Interviewer: An isoleucine sits between two lysines on a helix of our target, a GNAT family acetyltransferase from Leptospiraceae.

The target sequence is: MIRDLNESDRNQTIELVNQFYRKVNELELDGLFRIRPRAATKFTDIYFKLIGTGKVYMRGFFEEAELVSLLIGRVEEKPHLEEERSLFIDLAVTKLGKKKKGYMSSLLEDVDLWCKEKCIPAIELRAILQNEEAVKFWDKSSFERFYIRYRKRVL

The starting 90-residue minibinder is: HKTLAEQIKERLDENDNKSSAYIDFMISVFFEFDGNEDVENLALDVLRALFSDDYEKALEILNELKAIIEASSQSEEIIEYVEMLIDQLR

Computed backbone of the complex, before any changes:
Amino acid sequence: MIRDLNESDRNQTIELVNQFYRKVNELELDGLFRIRPRAATKFTDIYFKLIGTGKVYMRGFFEEAELVSLLIGRVEEKPHLEEERSLFIDLAVTKLGKKKKGYMSSLLEDVDLWCKEKCIPAIELRAILQNEEAVKFWDKSSFERFYIRYRKRVL
Amino acid sequence: HKTLAEQIKERLDENDNKSSAYIDFMISVFFEFDGNEDVENLALDVLRALFSDDYEKALEILNELKAIIEASSQSEEIIEYVEMLIDQLR
């Protein structure tokens, strides 16, 4: 069952955000990708503060009381563009051992409806190239690569 | 050469999504003051006000936040950023 997160879901949310951050850290990239120990708690604190503003998407797929897949994003407004609004997905994660059961696909259908109801024409995200599993997932989805961010280290 | 405030102003100008720039700055304040409950709570309150388009409330809280940061002898750069946001919300 897909539903909005509430305060009782805070600890399970932190656990899944930590799972995602551990995956990023396991890539052993440089310090520009090295996630600090309390980052998942801080990320969750920020988004839970924004519940009810109408500008965040915070839903999970639940099996009974168990949060098995999580999708979190925020509305971005770009006044210089003709289509000013998009939803930026900050986090998409499915609990280890629960992958390939269609939970995230269901959440992606739900967020499409959420955006349509709010007249938000596009959903955007970024994937770390070295996270091959994530890249493959998004490449097989209805998302398309549309932007490249280049980085040059100077120290 | 550019001060940190000038760099932030340029990012605000480059980022045509005004709310995103405010959000990024308040997130960085929230992370910088990890463990300072008063600063953390005020930073979250500013974020909520901004996401609610309640700029009067955001300004009110930013003034309170500035006072607390000044009293704690924090980096002048952070105070300058808070002052910049206050000026933009007036």

How do they meet?

Designer: That isoleucine, Ile46, lies against hydrophobic residues from the binder's second and third helices, while binder carboxylates pair with target Arg38, Lys42, Lys49 and Lys55. All structures and outcomes here are computed predictions, untested by experiment.

Interviewer: The first step mutates the binder with F30Y, D34Y and D45K. What happens?

Designer: It comes out far behind in the prediction, with no reliable pose. Asp34 paired with target Arg38 and Lys42, and binder Asp45 with target Lys49. Losing those salt bridges may be responsible, though the hydroxyl added at position 30 could contribute.

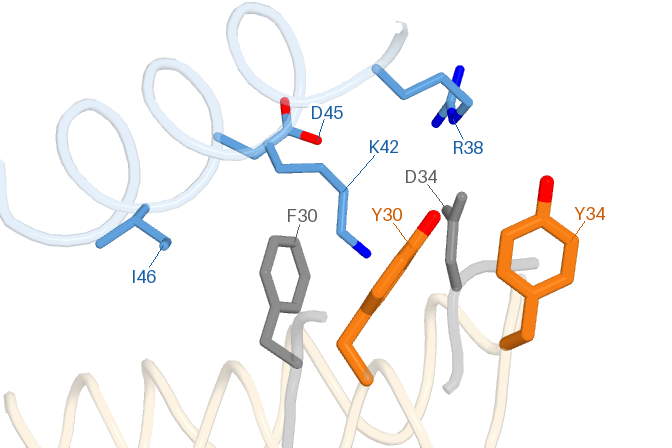
F30Y and D34Y overlaid on the earlier pose, with old side chains gray, new ones orange, and target Arg38, Lys42, Asp45 and Ile46 blue. In every panel, a dashed line is a polar contact in that particular model; only those that persist from model to model count as bonds in the text.

Interviewer: What about S19E, in helix 2?

Designer: It outperforms the start in silico and becomes the working design. Serine had no steady partner, whereas glutamate pairs with target Lys55, rests against Val75 and Glu76, and hydrogen-bonds to the backbone of Glu77. Its reach apparently outweighs the nearby negative charge.

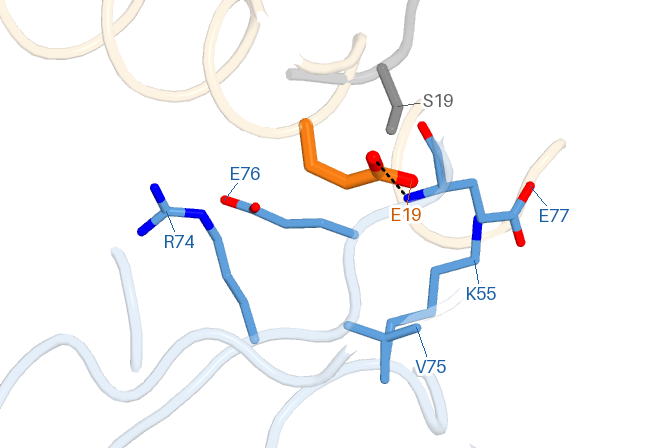
S19E beside target Lys55, Val75, Glu76 and Glu77.

Interviewer: And F51L, in helix 3?

Designer: The model makes binding far less likely and cannot settle on a pose. Phe51 covered target Leu50, Thr53 and Lys55, a surface the smaller leucine probably cannot span.

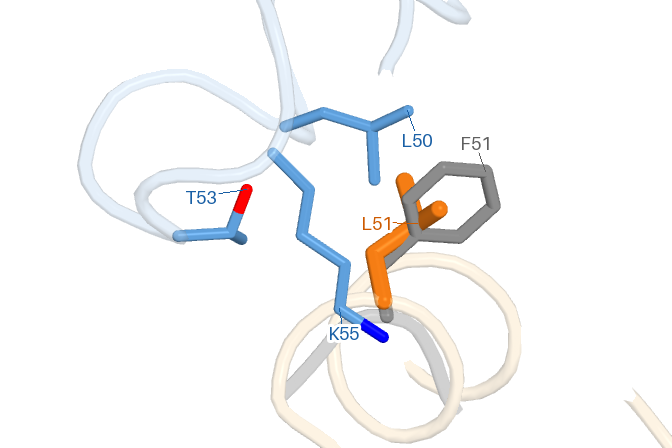
F51L overlaid on the earlier pose, beside target Leu50, Thr53 and Lys55.

Interviewer: How does D16H with F51M fare?

Designer: It underperforms in silico. Methionine keeps target Leu50 and Lys55 but misses Thr53, while loop position 16 stays marginal. Binder Glu19 also loses its backbone hydrogen bond, and either mutation could be responsible.

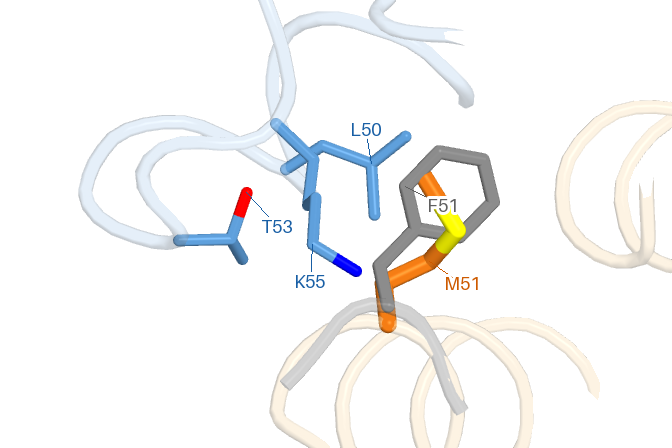
F51M beside target Leu50, Thr53 and Lys55.

Interviewer: What do F30Y, D34G and D45I do?

Designer: They are predicted to destabilize the complex severely, leaving no dependable pose. Glycine and isoleucine cannot replace the salt bridges to target Arg38, Lys42 and Lys49. Tyrosine is again present, however, so the lost acids cannot take sole blame.

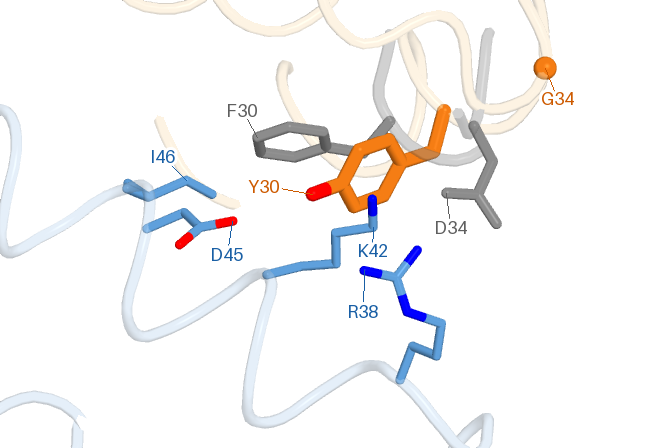
F30Y and D34G overlaid on the earlier pose, near target Arg38, Lys42 and Ile46.

Interviewer: And L44T with F51Y, both in helix 3?

Designer: That falls far behind in the prediction, and its placement is uncertain. Leu44 lay against target Ile46 and Lys49, and Phe51 against target Leu50. Both replacements bring hydroxyls, which may be costly to bury there.

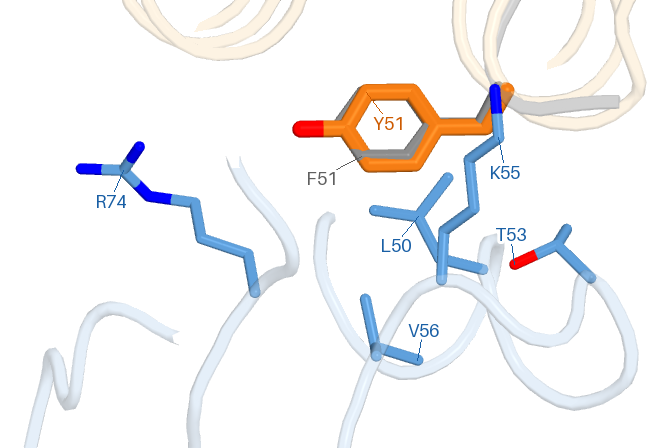
F51Y near target Leu50, Thr53, Lys55 and Arg74.

Interviewer: What about M26W, F31D and L47F?

Designer: Binding is much less likely by the model, with no clear pose. Met26 and Leu47 both touched target Ile46, so larger rings might crowd it. Aspartate also removes the ring that met target Arg36.

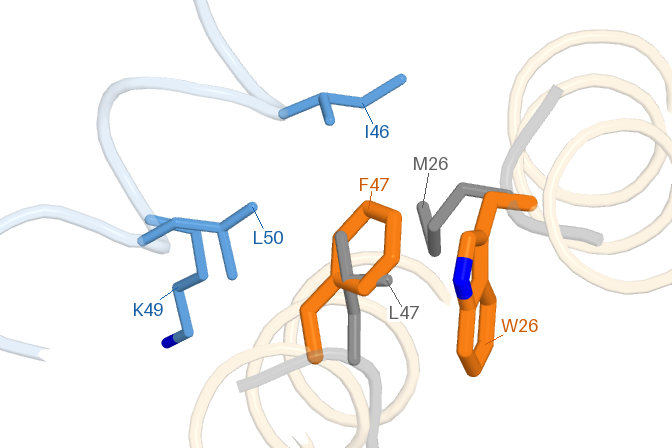
L47F and M26W overlaid on the earlier pose, near target Ile46, Lys49 and Leu50.

Interviewer: The next step combines D16E, F30M and K66L.

Designer: It comes out ahead in the prediction, and all three carry forward. The longer Glu16 rests on target His80, which aspartate only grazed. Met30 keeps the contacts with target Lys42 and Ile46, and binder Ile23 and Ile27 now reach that isoleucine too. Position 66, in helix 4, stays off the interface. This step alone cannot assign credit.

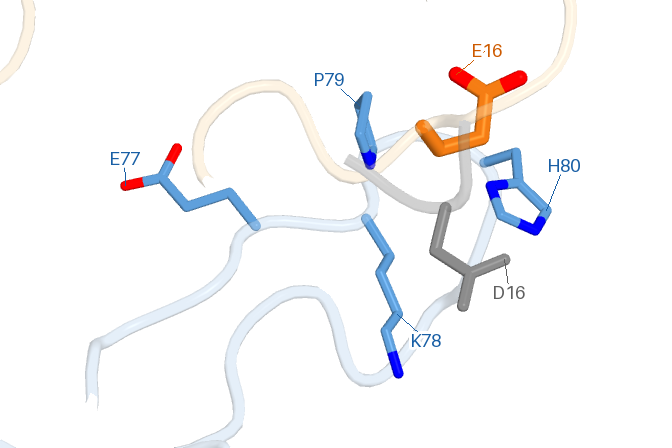
D16E beside target Glu77, Lys78, Pro79 and His80.

Interviewer: How about I27Y, M30W and D53E?

Designer: They underperform in silico. Both rings still meet target Ile46, tryptophan adds target Asp45, and Glu53 preserves the bridge to target Lys55. However, binder Asp34 and Leu44 each lose some packing, so the added bulk may displace its neighbors.

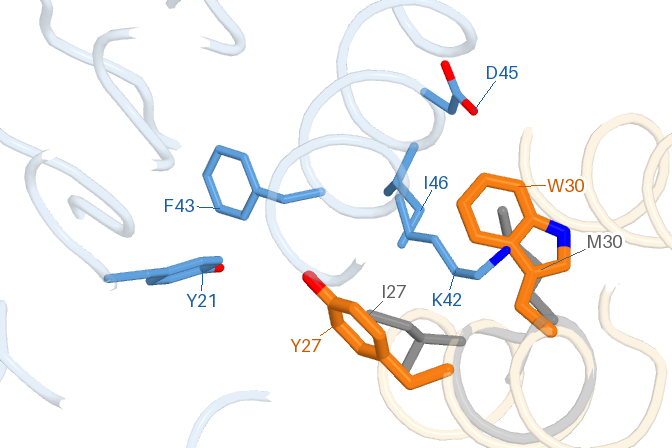
M30W and I27Y near target Lys42, Asp45 and Ile46.

Interviewer: And the reversal M30F alone?

Designer: It is predicted to destabilize the complex, so Met30 stays. The ring adds contact with target Asp45, but binder Ile23 and Ile27 leave target Ile46. Flexible methionine may let helix 2 settle more closely.

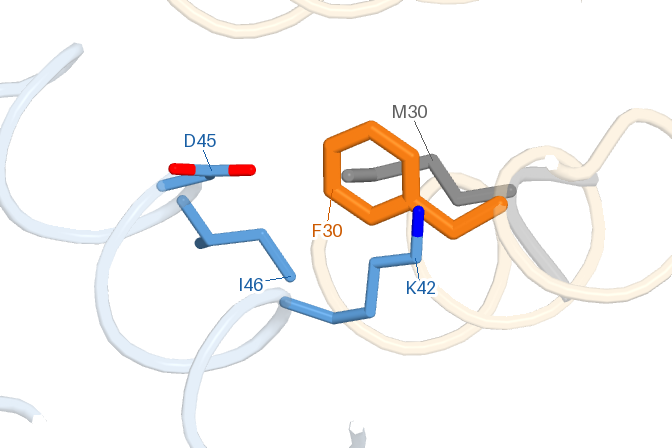
M30F beside target Lys42, Asp45 and Ile46.

Interviewer: What happens with F25G and I27S, in helix 2?

Designer: The pair outperforms the working design in silico and is kept. Position 25 has no steady target contact either way, and serine only brushes target Ile46, where isoleucine packed. Binder Asn15 gains contact with target Pro79, but the contacts hardly explain this result, especially as glycine usually weakens helices.

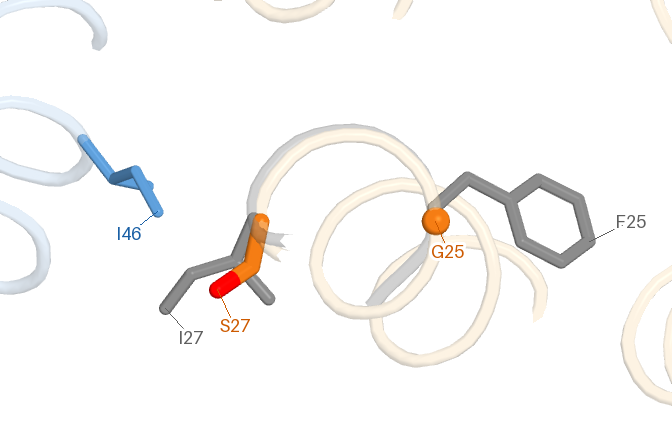
I27S and F25G with target Ile46.

Interviewer: And E16H with E19K?

Designer: That comes out behind in the prediction. His16 leaves target His80 and only skims Pro79. Lys19 pairs with target Glu77, but gives up the backbone hydrogen bond and brings positive charge near target Lys55, plausibly a poor trade.

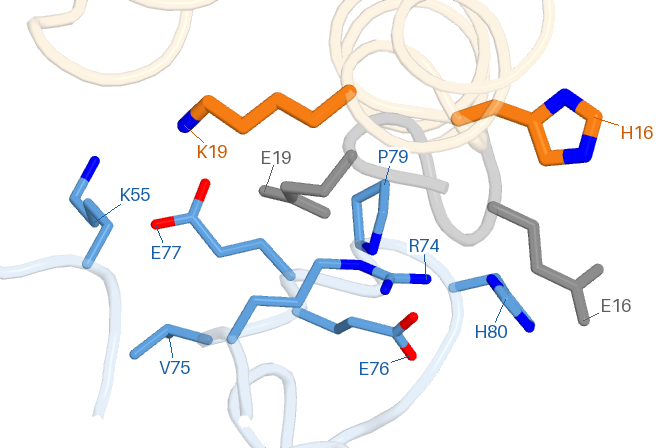
E19K and E16H near target Lys55, Glu77, Pro79 and His80.

Interviewer: What about E16Y and F31E?

Designer: By the model, that variant is less likely to bind. Tyr16 scarcely reaches target His80. Glu31 forms salt bridges with target Arg36 and Lys42 but loses the ring's packing against Ala39 and Lys42. Exposed charge pairs may not repay the lost packing.

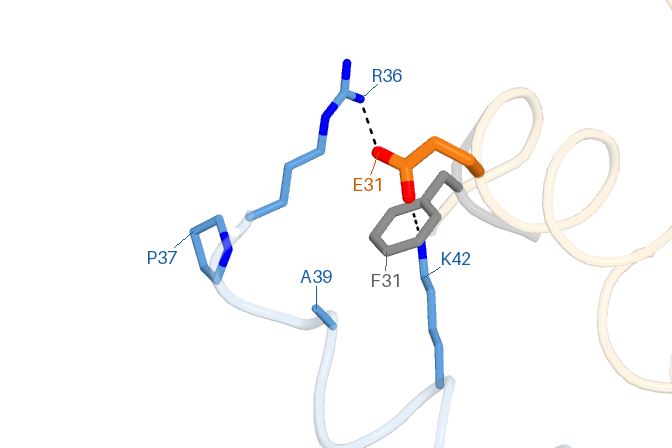
F31E beside target Arg36, Pro37, Ala39 and Lys42.

Interviewer: How do R48K and A67S compare?

Designer: They come out about level in the prediction and are not kept. Like arginine, Lys48 hydrogen-bonds to the backbone of target Lys49 and Ile51 and lies against Lys49 and Thr53, so either long donor seems to serve. Position 67 remains outside the interface.

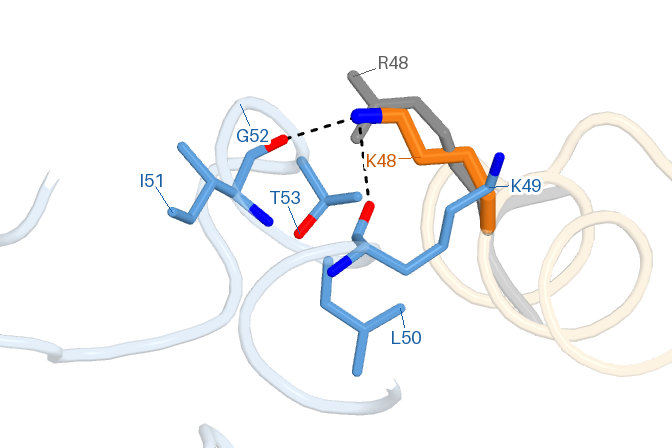
R48K beside target Lys49, Ile51 and Thr53.

Interviewer: And E19W with R48E?

Designer: They are predicted to destabilize the complex. Trp19 lies against target Lys55, Glu76 and Glu77, and Glu48 pairs with target Lys49. Both positions surrender their hydrogen bonds to the target backbone, which may matter more.

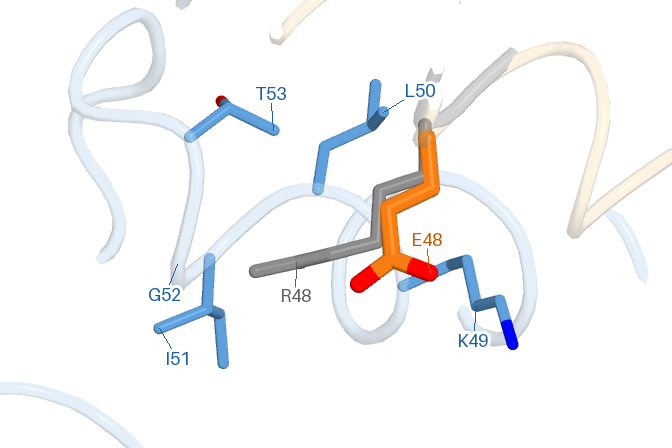
R48E beside target Lys49, Ile51 and Thr53.

Interviewer: What does L47F with D53Q do?

Designer: It underperforms badly in silico. Phe47 keeps target Ile46 and adds Leu50, but neutral Gln53 loses the salt bridge to target Lys55, and binder Phe51 slips off target Thr53 and Lys55. Crowding, the lost charge or both could explain it.

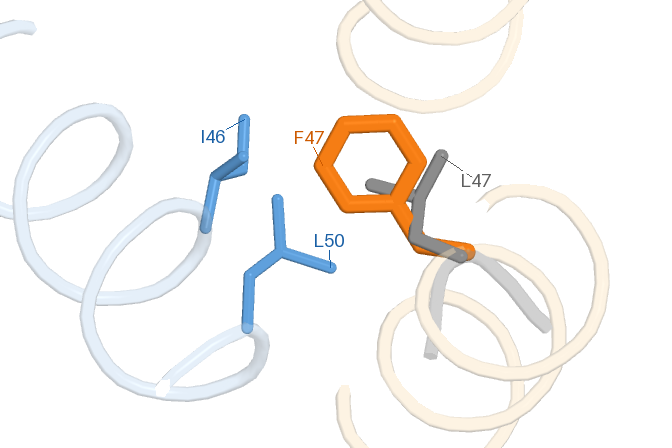
L47F beside target Ile46 and Leu50.

Interviewer: What about H1S, K18P and G25Q?

Designer: The prediction puts them behind. None of these positions had a steady partner, and Pro18 now merely grazes target Glu77. Binder Asn15 loses its packing against target Pro79, perhaps because proline reshapes the start of helix 2, but the contacts say little.

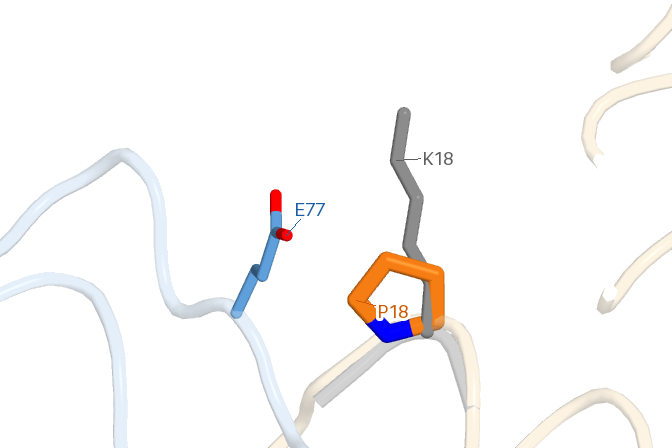
K18P beside target Glu77.

Interviewer: And M30F in the present working design?

Designer: It is predicted to destabilize the complex greatly. The ring again adds target Asp45 while binder Ile23 leaves target Ile46. A new backbone hydrogen bond between binder Asn17 and target Glu77 apparently cannot compensate.

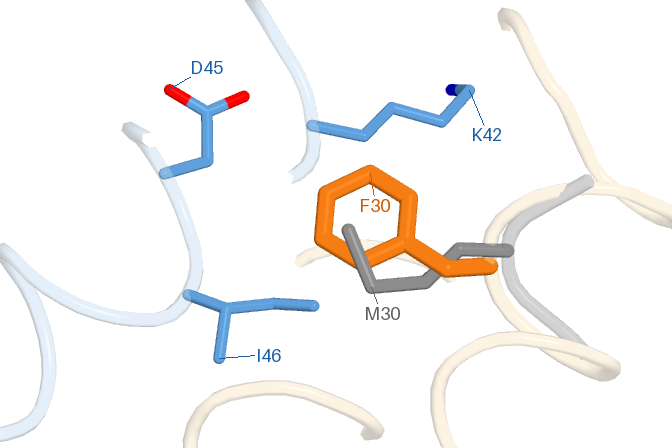
M30F with target Lys42, Asp45 and Ile46.

Interviewer: Which design is best overall?

Designer: The one carrying D16E, S19E, F25G, I27S, F30M and K66L. It comes out far ahead of the start in the prediction, with a confidently modelled interface.

Its sequence is: HKTLAEQIKERLDENENKESAYIDGMSSVMFEFDGNEDVENLALDVLRALFSDDYEKALEILNELLAIIEASSQSEEIIEYVEMLIDQLR

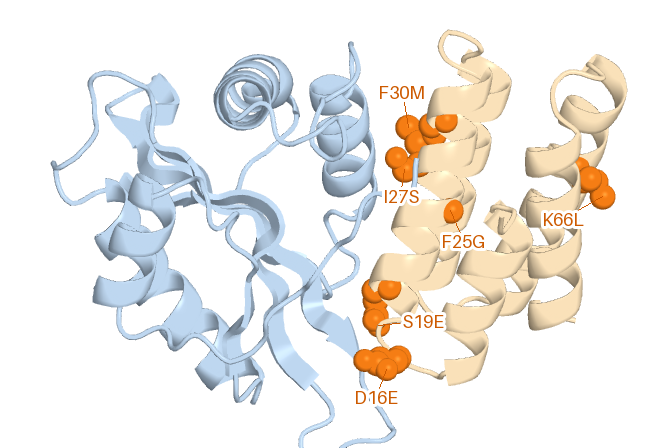
The whole final complex, target pale blue and binder pale orange, with side chains that differ from the start as orange spheres.

Interviewer: So what does this target want from a binder?

Designer: The predictions favor moderately sized hydrophobic side chains around target Ile46, supplied by binder Ile23, Met30, Leu44 and Leu47, with Phe31 and Phe51 at either end. They favor acids facing the target's positive charges: binder Asp34 for Arg38 and Lys42, binder Glu40 for Lys42, binder Asp45 for Lys49, and binder Asp53 for Lys55. They also favor hydrogen bonds to the target backbone, through glutamate at binder position 19 and arginine or lysine at 48, while binder Asn15 and Glu16 meet the target loop at Pro79 and His80.

Single mutations give the clearest support to Glu19, Met30 and Phe51, and argue against phenylalanine at 30 or leucine at 51. Combined mutations suggest, less firmly, avoiding extra rings around target Ile46, the removal of paired acids, and trading backbone hydrogen bonds for new salt bridges.